Q: What is the target, and where does the binder sit on it?

A: It is a DUF6504 domain-containing protein from an Actinomycetota bacterium, possibly just one domain. The binder, a nanobody, sits on a patch of strands and loops. The structures, and every verdict on binding, come from computation rather than measurement.

Q: Here are the sequences, numbered straight along each chain, without an antibody scheme.

Target: MRSQSNLTVITNNAGVPTEFKLGTKNFQVIKILEFWRARTNWWRTGITTERKIWRVAAKSAQQEIVIEICYDSELAQWQLIRKLAQ

Starting nanobody: QVQLQESGGGLVQAGGSLRLSCAASGRTYSINVTGWFRQAPGKEREFVAAITSRSGRTNYADSVKGRFTISRDNAKNTVYLQMNSLKPEDTAVYYCAAFTADPLFRQFEYWGQGTQVTVSS

Structure prediction before any mutation:
């Protein structure tokens, strides 16, 4: 598995994404559409891992997008999951 | 999809050592935890050791602590179980398992076919 590029994300005090940079553009999160946790089974191994996935509507000066971004707790990094179709 | 292939099993005398390998292929980036489990005849499959793919956190069953070491080589997509001071009660089929987490709330377990470890007295 290759190391992944960091996605720059700014969060509020509760860890909710409020802004992010995609390419050269800065986006403001305007709505949280969905949030979920992807967790591994801890009862099998005694270890839990977690990724927090956010589907958000966001805008820049030029466009609005819907995007899924992920906070990976093992890497302590934000990652792009996918940009959703318009 | 993840495919797992164990290797390194065999016959060893009590007090000896053996290293098992678990090579992963397919969507290996999705693996969050890799573990070893074992099953002796007539017994339930039991947890042995596990390691996280990214941070390297580990956990061990009490019966193997101090004797077994789990490690990883992410460049090779391979997890190892170094087994030292082996005892006849370590005799079992050893299974590698990978635990994935998917952004759509799906979690999957993938299992290898197993490798036999036999410890003679």

In CDR2, Ser55 hydrogen-bonds to and rests against the target's Glu74. What does S55D do?

A: The design is predicted to bind worse, with no reliable pose. Aspartate probably replaces a hydrogen-bond donor with a charge that repels the glutamate.

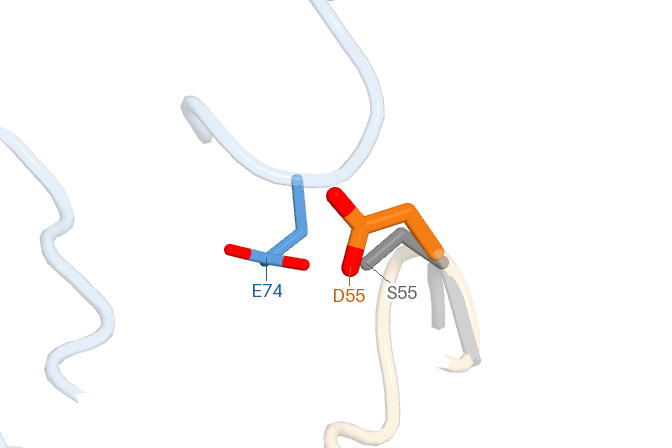
S55D near the target's Glu74, with the old side chain gray, the new one orange and target residues blue. Here and below, any dashes link polar atoms that lie close in one sampled model; the discussion ignores those that don't recur across predictions.

Q: Ala50, also in CDR2, lies against the target's Thr45. How about A50D?

A: Predicted affinity is lower, and the binder's placement is uncertain. Burying a charge where a methyl group sat is likely costly.

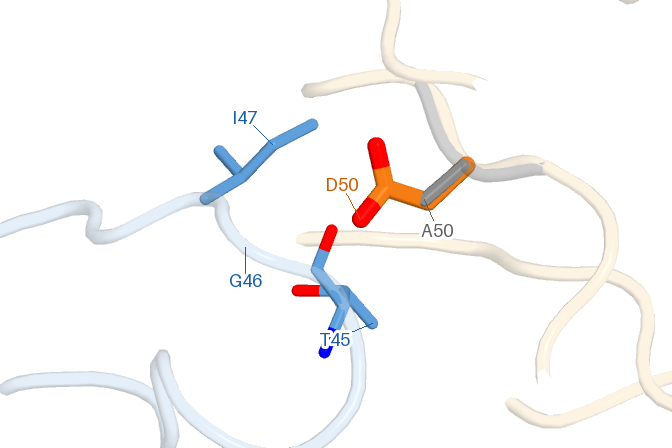
A50D with the target's Thr45, Gly46 and Ile47.

Q: P103T changes a CDR3 proline that grazes the target's Ile81 and Arg82. What happens?

A: It is inferior by the score and has no dependable pose. So little contact explains little, though proline's ring may help shape the loop.

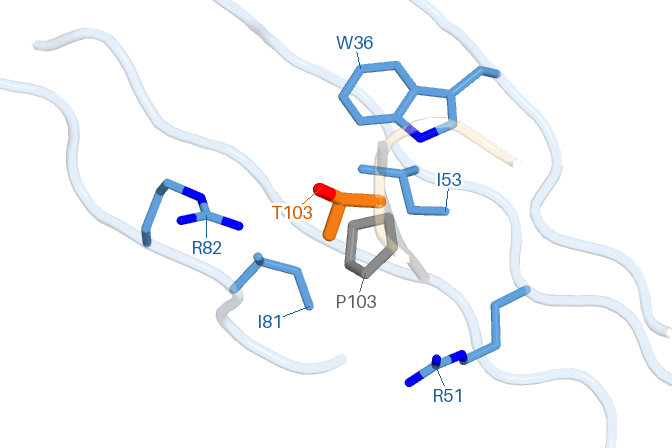
P103T near the target's Arg51, Ile81 and Arg82.

Q: Val33 in CDR1 packs against the target's Thr45. What about V33F?

A: Predicted affinity is about the same. The ring reaches the target's Trp42 and Ile47 as well, but the pose shifts and the binder's Arg54 loses its salt bridge to the target's Asp72. Gains and losses seem to cancel, so the parent stays.

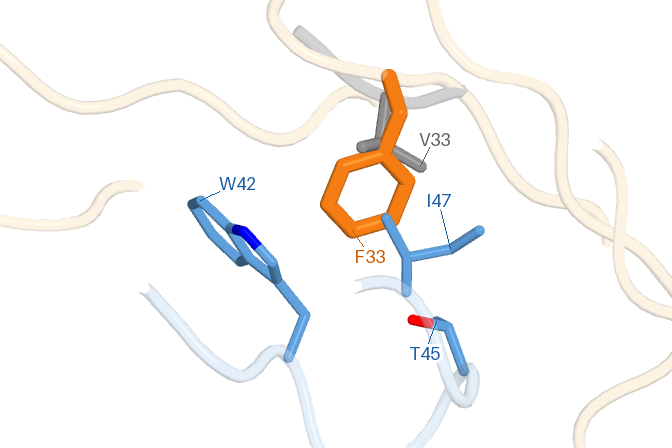
V33F with the target's Trp42, Thr45 and Ile47.

Q: Phe99 in CDR3 lies against the target's Arg44 and Thr45. How does F99V fare?

A: The modelled interface deteriorates, leaving no trustworthy pose. Valine may be too short to cover both residues.

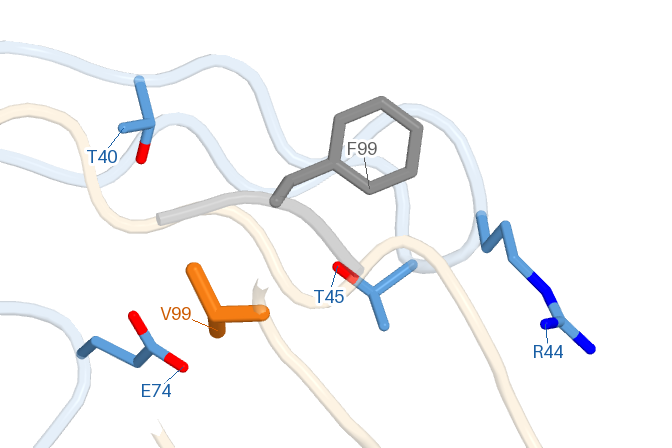
F99V near the target's Arg44 and Thr45.

Q: And T52M, at a CDR2 threonine touching the target's Ile47 and Glu74?

A: That design is predicted to bind worse and cannot be placed reliably. A long methionine may crowd a space suited to compact threonine.

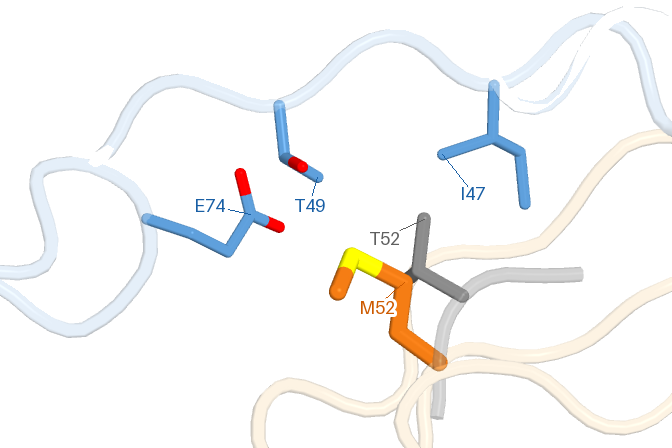
T52M with the target's Ile47, Thr49 and Glu74.

Q: What if F99I puts isoleucine where the ring meets the target's Arg44 and Thr45?

A: Predicted affinity is lower, with the pose in doubt. A hydrophobic side chain alone apparently does not replace a flat aromatic face, which can lie along an arginine.

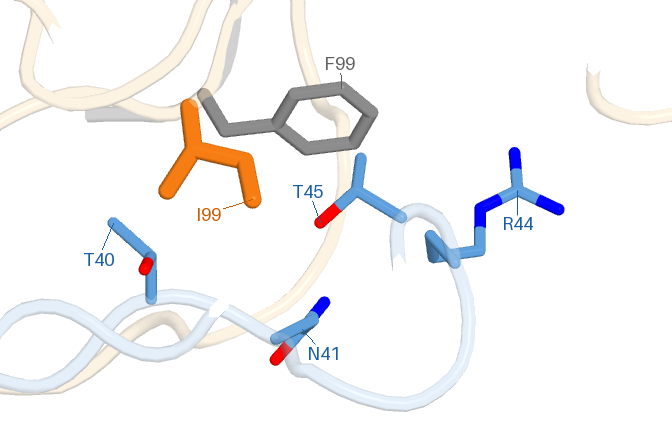
F99I near the target's Arg44 and Thr45.

Q: S55Y replaces the serine bonded to the target's Glu74 with tyrosine. What follows?

A: The design is inferior by the score, without a credible pose. Tyrosine holds its hydroxyl much farther out. Together with the aspartate result, this suggests a need for a small, neutral donor.

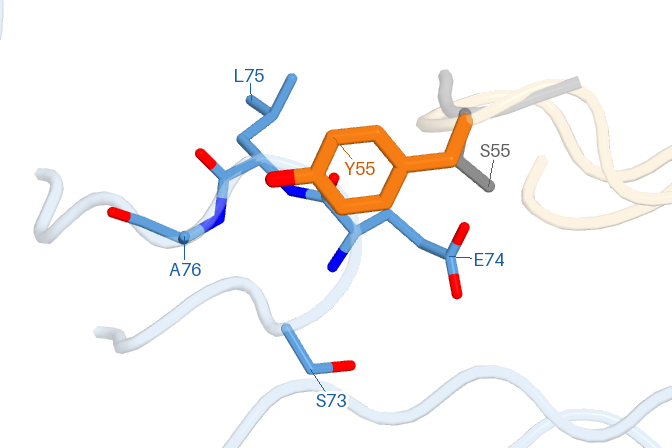
S55Y beside the target's Ser73, Glu74, Leu75 and Ala76.

Q: What does F99Q do to the packing on the target's Arg44 and Thr45?

A: The modelled interface deteriorates, and no pose is convincing. All three replacements lack the ring, which is probably what matters here.

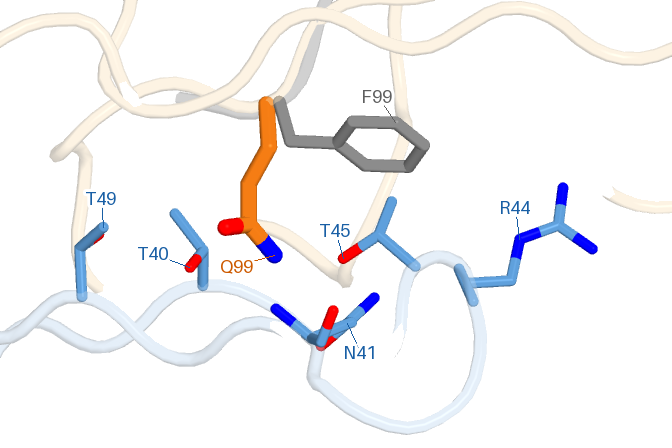
F99Q near the target's Arg44 and Thr45.

Q: Phe105 in CDR3 only brushes the target's Trp36. How does F105S turn out?

A: It is predicted to bind worse, with an uncertain pose. That faint contact does not account for the result.

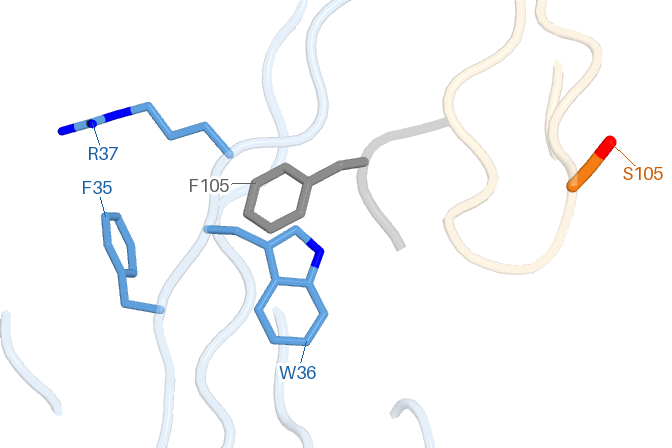
F105S with the target's Phe35, Trp36 and Arg37.

Q: The binder's Ile51, in CDR2, scarcely reaches the target's Ile47. What about I51F?

A: Predicted affinity is lower, and the binder finds no reliable position. This residue usually faces the nanobody's core, so a ring might distort CDR2.

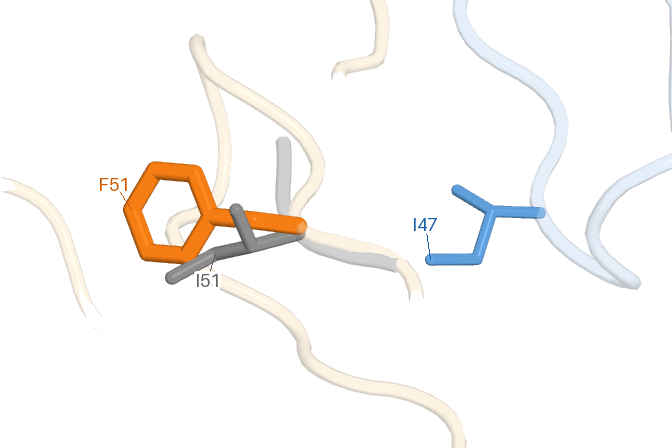
I51F near the target's Ile47.

Q: Asn32 in CDR1 lightly touches the target's Thr40, Thr49 and Arg51. What does N32H do?

A: The design is predicted to bind far better and becomes the parent. His32 packs against the target's Trp42 and Leu75 and hydrogen-bonds to its Asp72. The pose shifts, and the backbones of the binder's Ser53 and Arg54 now bond to the target's Glu74. The binder's Arg54 and Arg57 lose their salt bridges to Asp72 and Glu74, respectively. Histidine probably suits this mixed patch because its ring can both pack and donate a hydrogen bond.

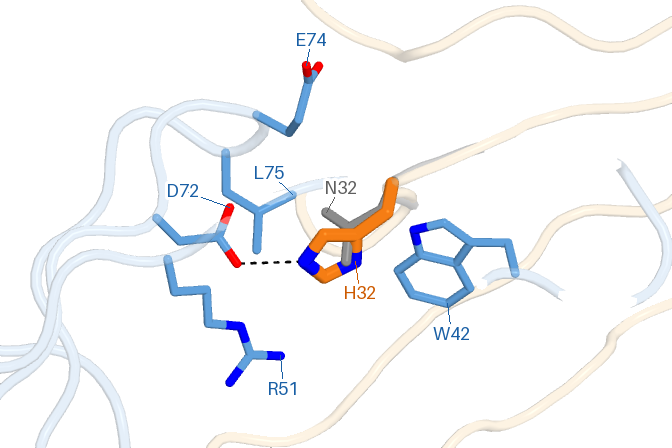
N32H with the target's Trp42, Asp72 and Leu75.

Q: In this parent, Gln107 in CDR3 bonds to the backbone of the target's Asn41 and rests on its Trp42. What about Q107E?

A: The two designs are about level by the score, so the parent is kept. Glutamate still touches Trp42, but the hydrogen bond goes, as does the contact of the binder's Leu104 with the target's Ile81. Neither seems essential.

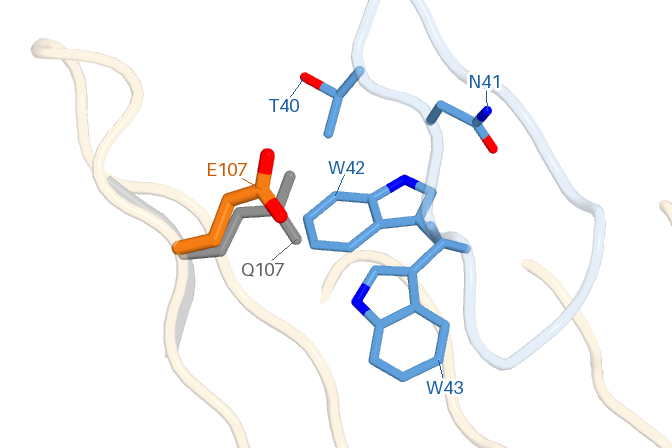
Q107E near the target's Asn41 and Trp42.

Q: Phe105 now packs against the target's Ala38, Arg51 and Ile53. What does F105G do?

A: The modelled interface improves, and this design becomes the parent. Glycine makes no lasting contact itself. The backbone bond to the target's Arg51 passes from the binder's Asp102 to Pro103, and the binder's Tyr29 meets the target's Gln4. Glycine's flexibility may let CDR3 settle differently. Serine fared worse here, but in another parent and pose, so small size alone is not an established cause.

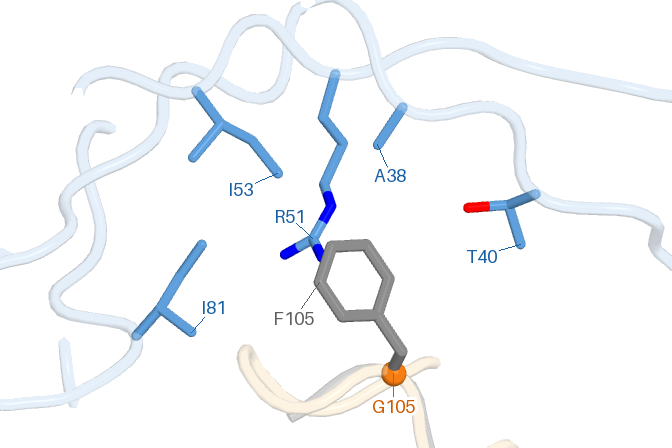
F105G with the target's Ala38, Arg51 and Ile53.

Q: Ala101 in CDR3 touches the target's Trp42. How does A101L compare?

A: Predicted affinity hardly changes, and the mutation is not kept. Leucine also reaches the target's Thr40 and Arg51, and the binder's Gln107 picks up Thr40. There appears to be room, but filling it brings no clear benefit.

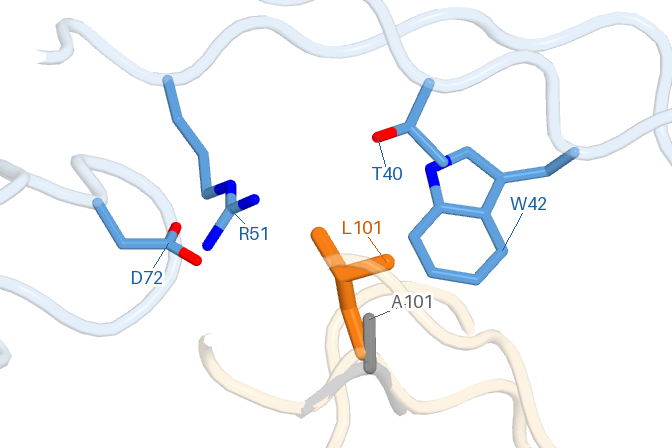
A101L among the target's Thr40, Trp42, Arg51 and Asp72.

Q: The binder's Ile51 still only grazes the target's Ile47. What does I51F do in this parent?

A: It is far inferior by the score. The ring has no consistent target contact, while the binder's Tyr29 loses the target's Gln4 and its Asn59 loses the target's Ile47. As before, the damage is likely indirect, through the nanobody's own shape.

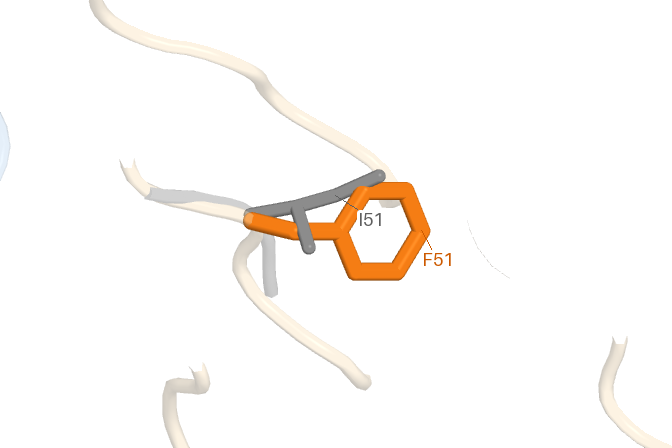
I51F, with no target residue close enough to draw.

Q: Asn59 in CDR2 bonds to the backbone of the target's Thr45 and packs against its Ile47. And N59D?

A: The design is predicted to bind worse. Aspartate keeps the Ile47 contact but bonds to the backbone of the target's Gly46 instead. The binder's Val33 and Phe99 both lose Thr45, and its Tyr29 loses the target's Gln4. Asparagine's amide can donate to a backbone carbonyl and aspartate cannot, which may explain the rearrangement.

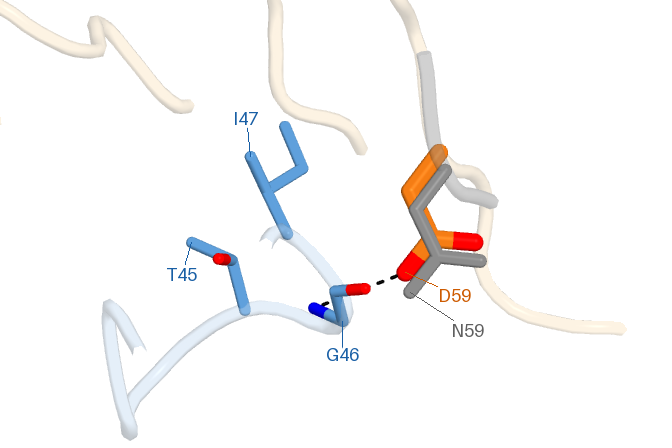
N59D with the target's Thr45, Gly46 and Ile47.

Q: Which design is best overall?

A: The one carrying N32H and F105G. It is predicted to bind far better than the start, and its interface is modelled with confidence.

Final nanobody: QVQLQESGGGLVQAGGSLRLSCAASGRTYSIHVTGWFRQAPGKEREFVAAITSRSGRTNYADSVKGRFTISRDNAKNTVYLQMNSLKPEDTAVYYCAAFTADPLGRQFEYWGQGTQVTVSS

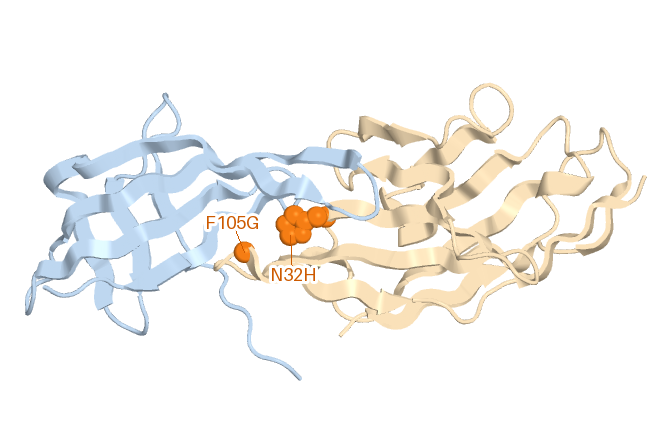
The final complex, with the target pale blue, the binder pale orange and the mutated side chains as orange spheres.

Q: What does this target want from a binder?

A: The predictions favor nonpolar and aromatic cover for the target's Trp42, Arg44, Thr45 and Ile47. On the binder, that means a ring at 99 and a small, uncharged residue at 50. The binder's Phe37 and Trp111 also flank Arg44, and its Glu109 forms a salt bridge to it, though these three are untested.

For the target's Asp72 and Glu74, the predictions favor hydrogen bonds from the binder's His32, Ser55 and CDR2 backbone, even at the expense of salt bridges. They also favor compact Thr52, an amide at 59, proline at 103 and, with His32 present, glycine at 105.

Extra bulk at binder positions 33 and 101, or an acid at 107, makes little predicted difference. The changes to avoid are aspartate at 50, 55 or 59, larger side chains at 51, 52 or 55, and loss of the ring at 99.